# Mutating a minibinder against the UPF0102 protein F4X27_02895

A tryptophan on a helix was the landmark of this site on the UPF0102 protein F4X27_02895 from Chloroflexota. Around it lay arginines, leucines and a loop leading into a strand. Every structure and outcome described here came from a computer model's reading of the interface, and none was measured in a laboratory.

Target sequence: MRRAYGSVTSRVRLGQWGERQARLYLEAEGYGIVAANFRCRAGEMDIVAIECDELVFVEVKTRRGDAYGQAEESISSVRAGRLVTVAEEFLQSRSAFPYDSETPWRIDLVCVNLDSSGRLLNINHIRHAVEF

Starting 70-residue minibinder: MTKEEFDEYMEELVRRVRAGQKGLARAYADQIVELAGEDVAEWLADYVRKNGSEAVRKAERLVKKAARLR

Here is the predicted structure of the unmutated complex.
Amino acid sequence: MRRAYGSVTSRVRLGQWGERQARLYLEAEGYGIVAANFRCRAGEMDIVAIECDELVFVEVKTRRGDAYGQAEESISSVRAGRLVTVAEEFLQSRSAFPYDSETPWRIDLVCVNLDSSGRLLNINHIRHAVEF
Amino acid sequence: MTKEEFDEYMEELVRRVRAGQKGLARAYADQIVELAGEDVAEWLADYVRKNGSEAVRKAERLVKKAARLR
């Protein structure tokens, strides 16, 4: 009766679980959640939050297993460019109301790390993960 | 999840509460409820009865909140 996880299905379930943990983490740290899973032609944004009066666009990475380097807790320059474009699209959309392009904003990375058995090890919140 | 594993997870949650790591503690509490399922109320009451401290009481409140919100 062992269920063989297809790699796509397992990654989708793990990503959705990690996104939930990131949201709970941010809420408990005092962030307000503005939107989740925003999509546009340029891509997608996992979480849009507000901290004080600053919009925070959050990329979530969920990792399972014991071998992670520090390079996995960063955003590549190509990905960073796409995330900036998605954030700008959000700010032009009706989803941003009452916020707009004059609202201060940043892009953060939240890494949700699990051991090989699925036990939560830590959550690493990297503020200003994209410089622009 | 076994009762022994539940106690181990609770110990980690309490450590995070003592360290003031509110976001991580919230995430741990959610995972505890997910894994313990229907046993959470009984096992939590037993843990709290055996372990008295302010941090344990804070951890208890987090787990109860997580259980109500699921």

The binder's second helix made most of the starting contacts. Its Asp30 formed a salt bridge with target Arg20, its Gln31 and Glu34 met target Trp17, and its Leu24 rested against the loop and strand. The target also had a Leu24, on the helix bearing Trp17. Each trial was built on and compared with the working design, meaning the best one up to that point.

## Trial 1: Y9E and G23A

Computed against the starting design, Y9E with G23A was strongly negative for binding. Binder Tyr9 had leaned on target Arg119, and the backbone of Gly23 had hydrogen-bonded to target Glu29. The variant could not be placed reliably. Losing the ring or crowding the glycine's position might have been responsible, and the pair was discarded.

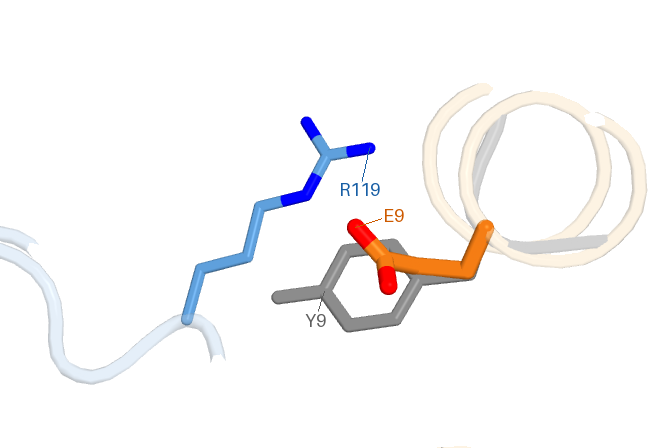
Y9E overlaid on the earlier pose, with the old side chain in gray, the new one in orange and target Arg119 in blue. Only one of the repeated predictions is pictured each time, with dashes for its possible hydrogen bonds; the description keeps to bonds found in a majority of the models.

## Trial 2: A27I and Q31I

With A27I and Q31I, the binder was predicted to end up binding far worse. Binder Ala27 had grazed target Gln21, Leu120 and Ile123. Gln31 had lain against target Trp17 and Arg119 while hydrogen-bonding to the backbone of Gly118 and Leu120. No dependable pose emerged. Isoleucine is bulkier than alanine and lacks glutamine's amide, so either mutation could have hurt.

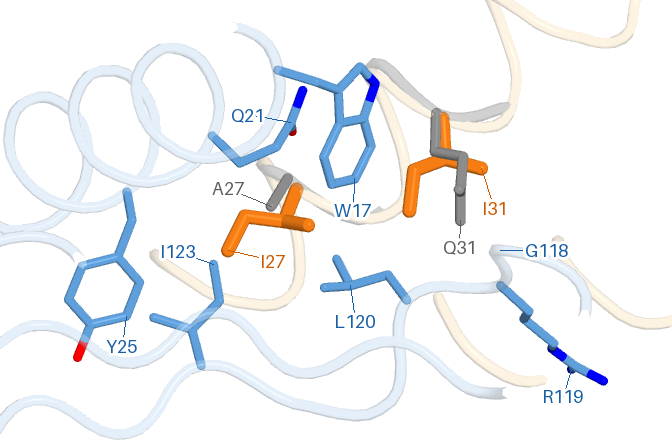
A27I and Q31I overlaid on the earlier pose, with target Trp17, Gln21, Arg119, Leu120 and Ile123.

## Trial 3: R26M

R26M appeared to improve predicted binding greatly. On the second helix, both Arg26 and its replacement packed against target Leu24 and Ala28. Methionine probably suited this nonpolar patch because it offered a flexible hydrophobic chain without a charge that needed water around it. R26M entered the working design.

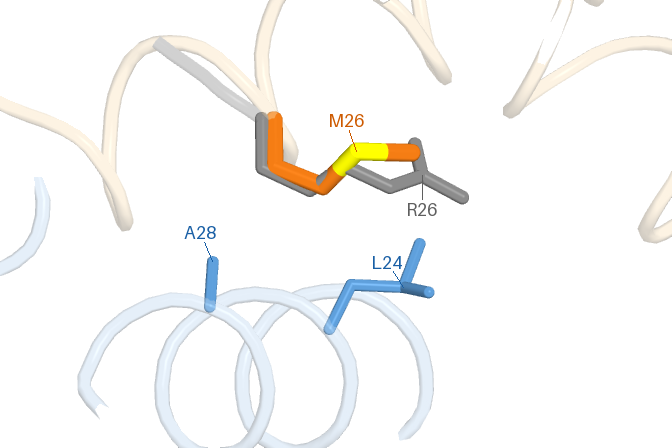
R26M beside target Leu24 and Ala28.

## Trial 4: E12R

The modelled outcome of E12R for engagement of the target was a large loss. Glu12, on the binder's first helix, had only brushed target Arg119, and Arg12 brushed target Leu120 instead. Such light contacts explained little, although turning a negative charge positive near an arginine may have introduced repulsion.

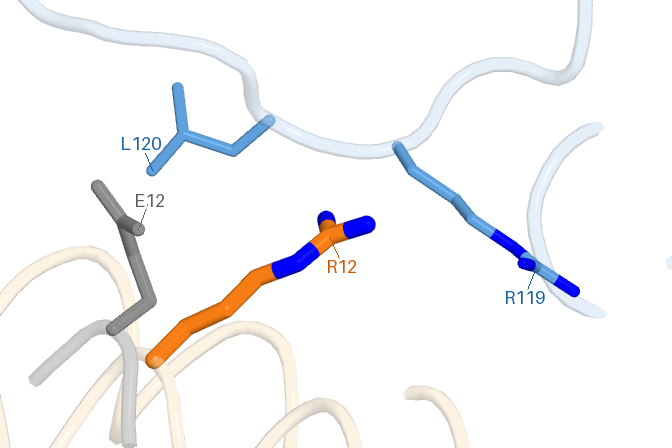
E12R with target Arg119 and Leu120.

## Trial 5: Y28R

Compared with the working design, Y28R was computed to be strongly negative for binding. Binder Tyr28 had hydrogen-bonded to target Arg119 and rested on Leu120, whereas the variant found no convincing placement. Arginine presumably gave up the ring's packing while bringing positive charge toward Arg119.

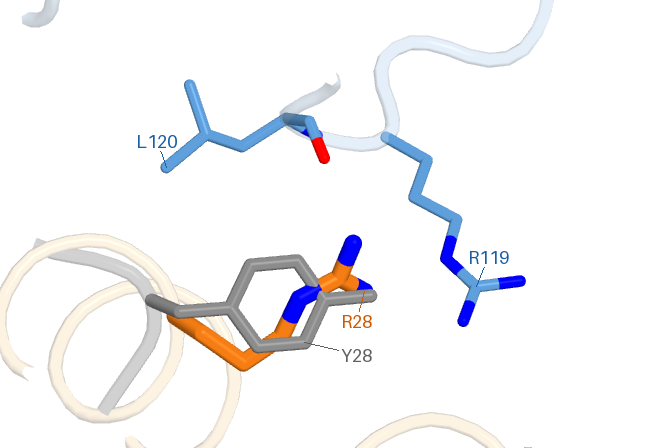
Y28R overlaid on the earlier pose, with target Arg119 and Leu120.

## Trial 6: Q31Y

As for Q31Y, the binder was expected to bind far worse. Tyr31 kept the packing against target Trp17 and Arg119 and the hydrogen bond to Gly118. However, it pressed against target Leu120 instead of bonding to its backbone, and binder Leu24 lost its own packing there. The larger ring seemed to disturb the fit along the loop.

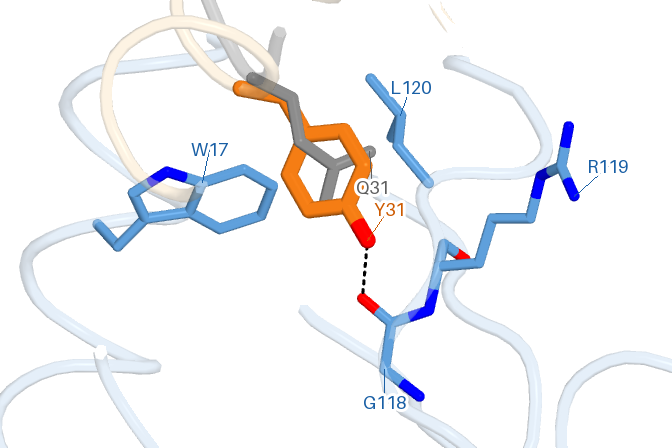
Q31Y with target Trp17, Gly118, Arg119 and Leu120.

## Trial 7: E34R

E34R appeared to impair predicted binding severely. Binder Glu34 had accepted a hydrogen bond from target Trp17. Arg34 instead lay against that ring, close to the positive charge of target Arg20. The lost bond and the repulsion probably outweighed the new packing, which included binder Asp30 against Arg20.

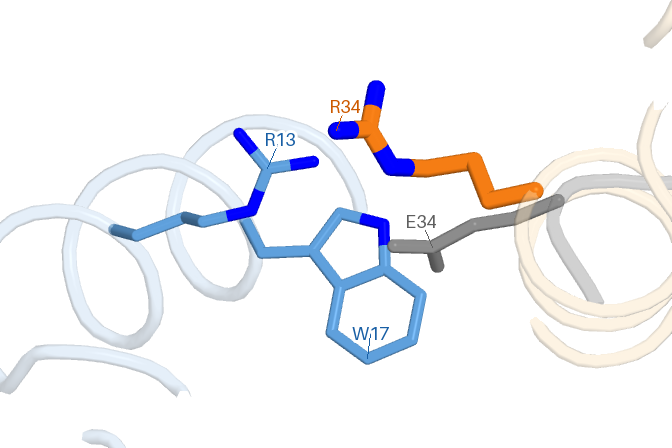
E34R with target Arg13 and Trp17.

## Trial 8: Q31E

For engagement of the target, the computed outcome of Q31E was a large loss. The variant's position was too uncertain to read contacts from. Glutamate has nearly glutamine's shape, but it is charged and cannot donate a hydrogen bond. Together with Q31Y, this suggested that the target loop favored both the size and the neutral amide of binder Gln31.

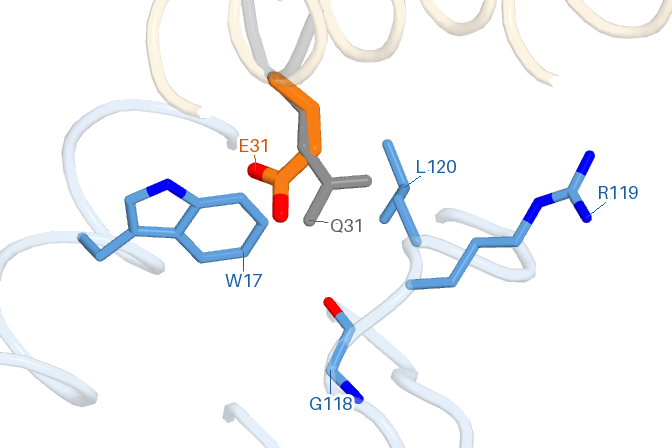
Q31E overlaid on the earlier pose, with target Trp17, Gly118, Arg119 and Leu120.

## Trial 9: G23L

Computed against the working design, G23L was strongly negative for binding. Binder Gly23 had brought its backbone within hydrogen-bonding reach of target Glu29, and with leucine there no reliable pose was found. So close an approach may have left no room for a side chain, which would also fit the trial containing G23A.

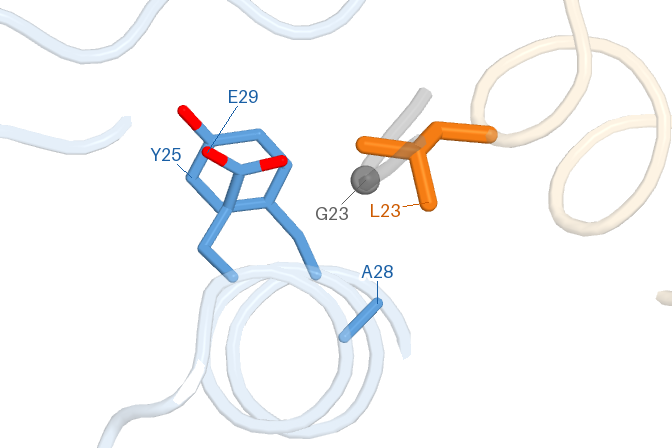
G23L with target Tyr25, Ala28 and Glu29.

## Trial 10: L69I

With L69I, the binder was predicted to bind about as well as before. On the binder's fourth helix, leucine and isoleucine alike only skimmed target Arg20 and Leu24. A change in branching apparently mattered little at this fringe, and the working design kept Leu69.

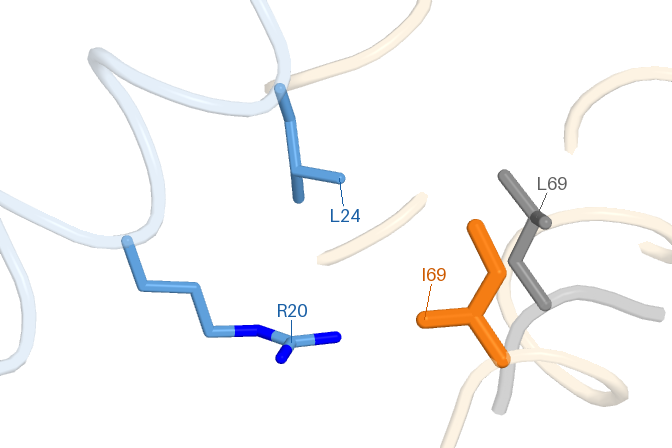
L69I with target Arg20 and Leu24.

## Trial 11: E8M and E12I

E8M with E12I appeared to impair modelled binding greatly. Both first-helix glutamates had lightly touched target Arg119. Ile12 still did, while Met8 made no lasting contact. Removing negative charge near Arg119 may have weakened a longer-range attraction, consistent with E12R, though the effects of the two mutations could not be separated.

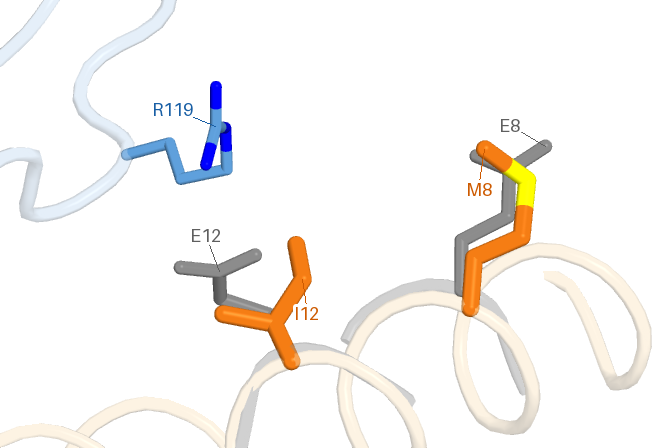
E8M and E12I with target Arg119.

## Trial 12: K50R

The predicted outcome of K50R for engagement of the target was an improvement. Neither lysine nor arginine at this position on the binder's third helix touched the target consistently, so the contacts did not explain the gain. K50R joined R26M in the working design.

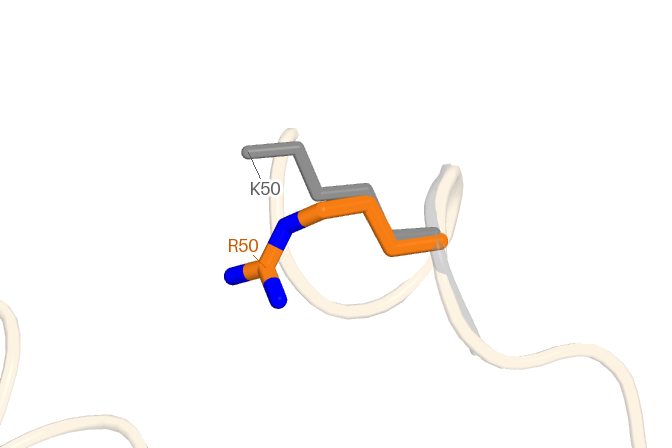
K50R, with no target residue near enough to be drawn.

## Trial 13: E12R

Computed against the updated working design, E12R was strongly negative for binding. Here binder Glu12 had no persistent contact, and Arg12 grazed target Leu120. Binder Arg16 lost its hydrogen bond to the backbone of target Leu121, while binder Tyr28 gained one. Binder Leu24 lost its packing against Leu120, and binder Lys22 settled against target Ala28. The charge reversal may have shifted the wider interface unfavorably.

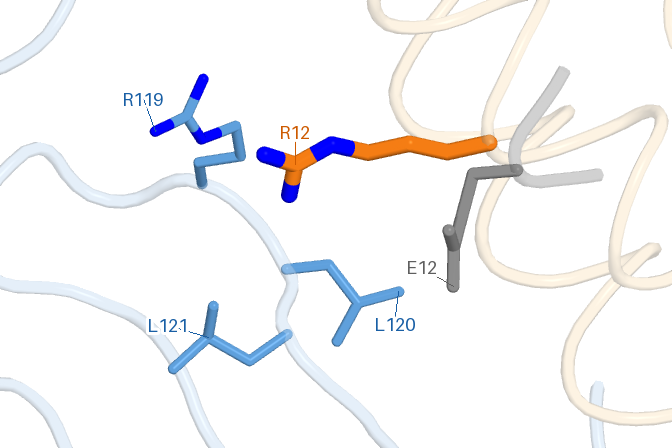
E12R with target Arg119, Leu120 and Leu121.

## Trial 14: Y9W and R16I

As for Y9W with R16I, the binder ended up with better predicted binding. On the first helix, Trp9 lay against target Arg119 as tyrosine had, while Ile16 gave up the hydrogen bond to target Leu121 and held no stable contact. Binder Ala27 now packed against target Gln21. A broader aromatic face can suit an arginine, but neither mutation was tested alone, so neither could take the credit. Both were carried forward.

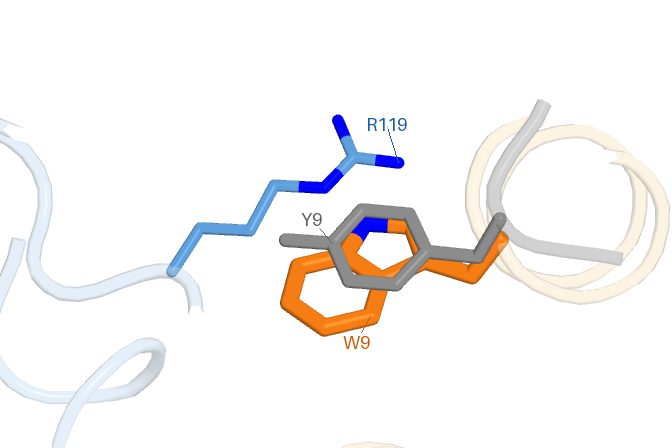
Y9W beside target Arg119.

## Trial 15: A27I

A27I appeared to impair predicted binding severely. Binder Ala27 had nestled against target Gln21, and the variant could not be positioned with confidence. A branched side chain was probably too large for that space. Isoleucine here was thus damaging even without the Q31I that had accompanied it earlier.

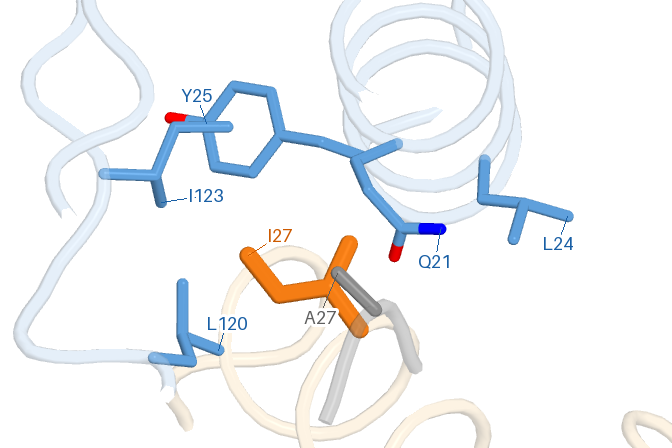
A27I among target Gln21, Leu24, Tyr25, Leu120 and Ile123.

## Trial 16: R70F

The computed outcome of R70F for engagement of the target was essentially no change. Arg70, at the binder's tail, had sat near the like charge of target Arg20. Phe70 removed that pairing but scarcely reached Arg20, and binder Ala27 lost its packing against target Gln21. The repulsion may have cost little at a chain end, and Arg70 stayed.

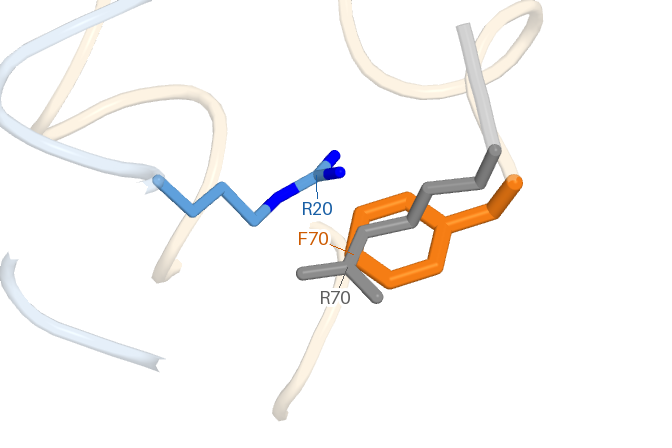
R70F with target Arg20.

## The final design and what the target favored

The best design carried Y9W, R16I, R26M and K50R. It was predicted to bind far better than the starting design, and its interface was modelled with confidence.

Final sequence: MTKEEFDEWMEELVRIVRAGQKGLAMAYADQIVELAGEDVAEWLADYVRRNGSEAVRKAERLVKKAARLR

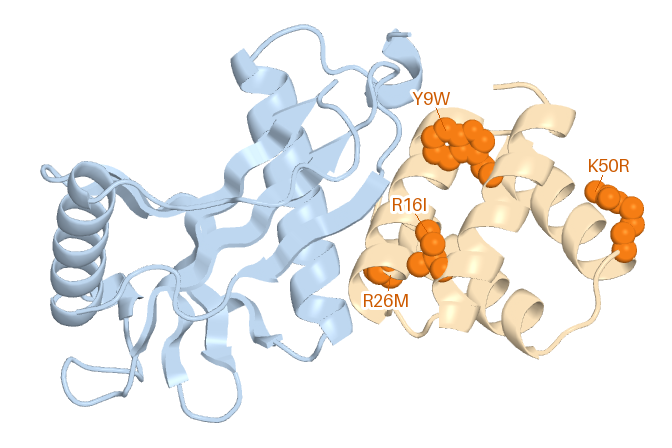
The final complex, with the target in pale blue, the binder in pale orange and the mutated side chains as orange spheres.

The predictions favored an interface carried by the binder's second helix. It did best with small residues, Gly23 and Ala27, where it approached the target closely, and with nonpolar Met26 over target Leu24 and Ala28. Aromatic Tyr28 and the neutral amide of Gln31 suited the target loop, while Glu34 supplied a hydrogen-bond acceptor for target Trp17. Binder Leu24 and Asp30 added hydrophobic packing and a salt bridge, though neither was varied.

On the first helix, the predictions favored an aromatic residue at position 9 and acidic side chains near target Arg119. Trp9 and Ile16 were supported only as a pair, and Arg50 on the third helix helped for no evident reason. The changes to avoid were added bulk at binder positions 23 and 27, replacement of Gln31, and positive charge at positions 12, 28 and 34, near the target's own arginines.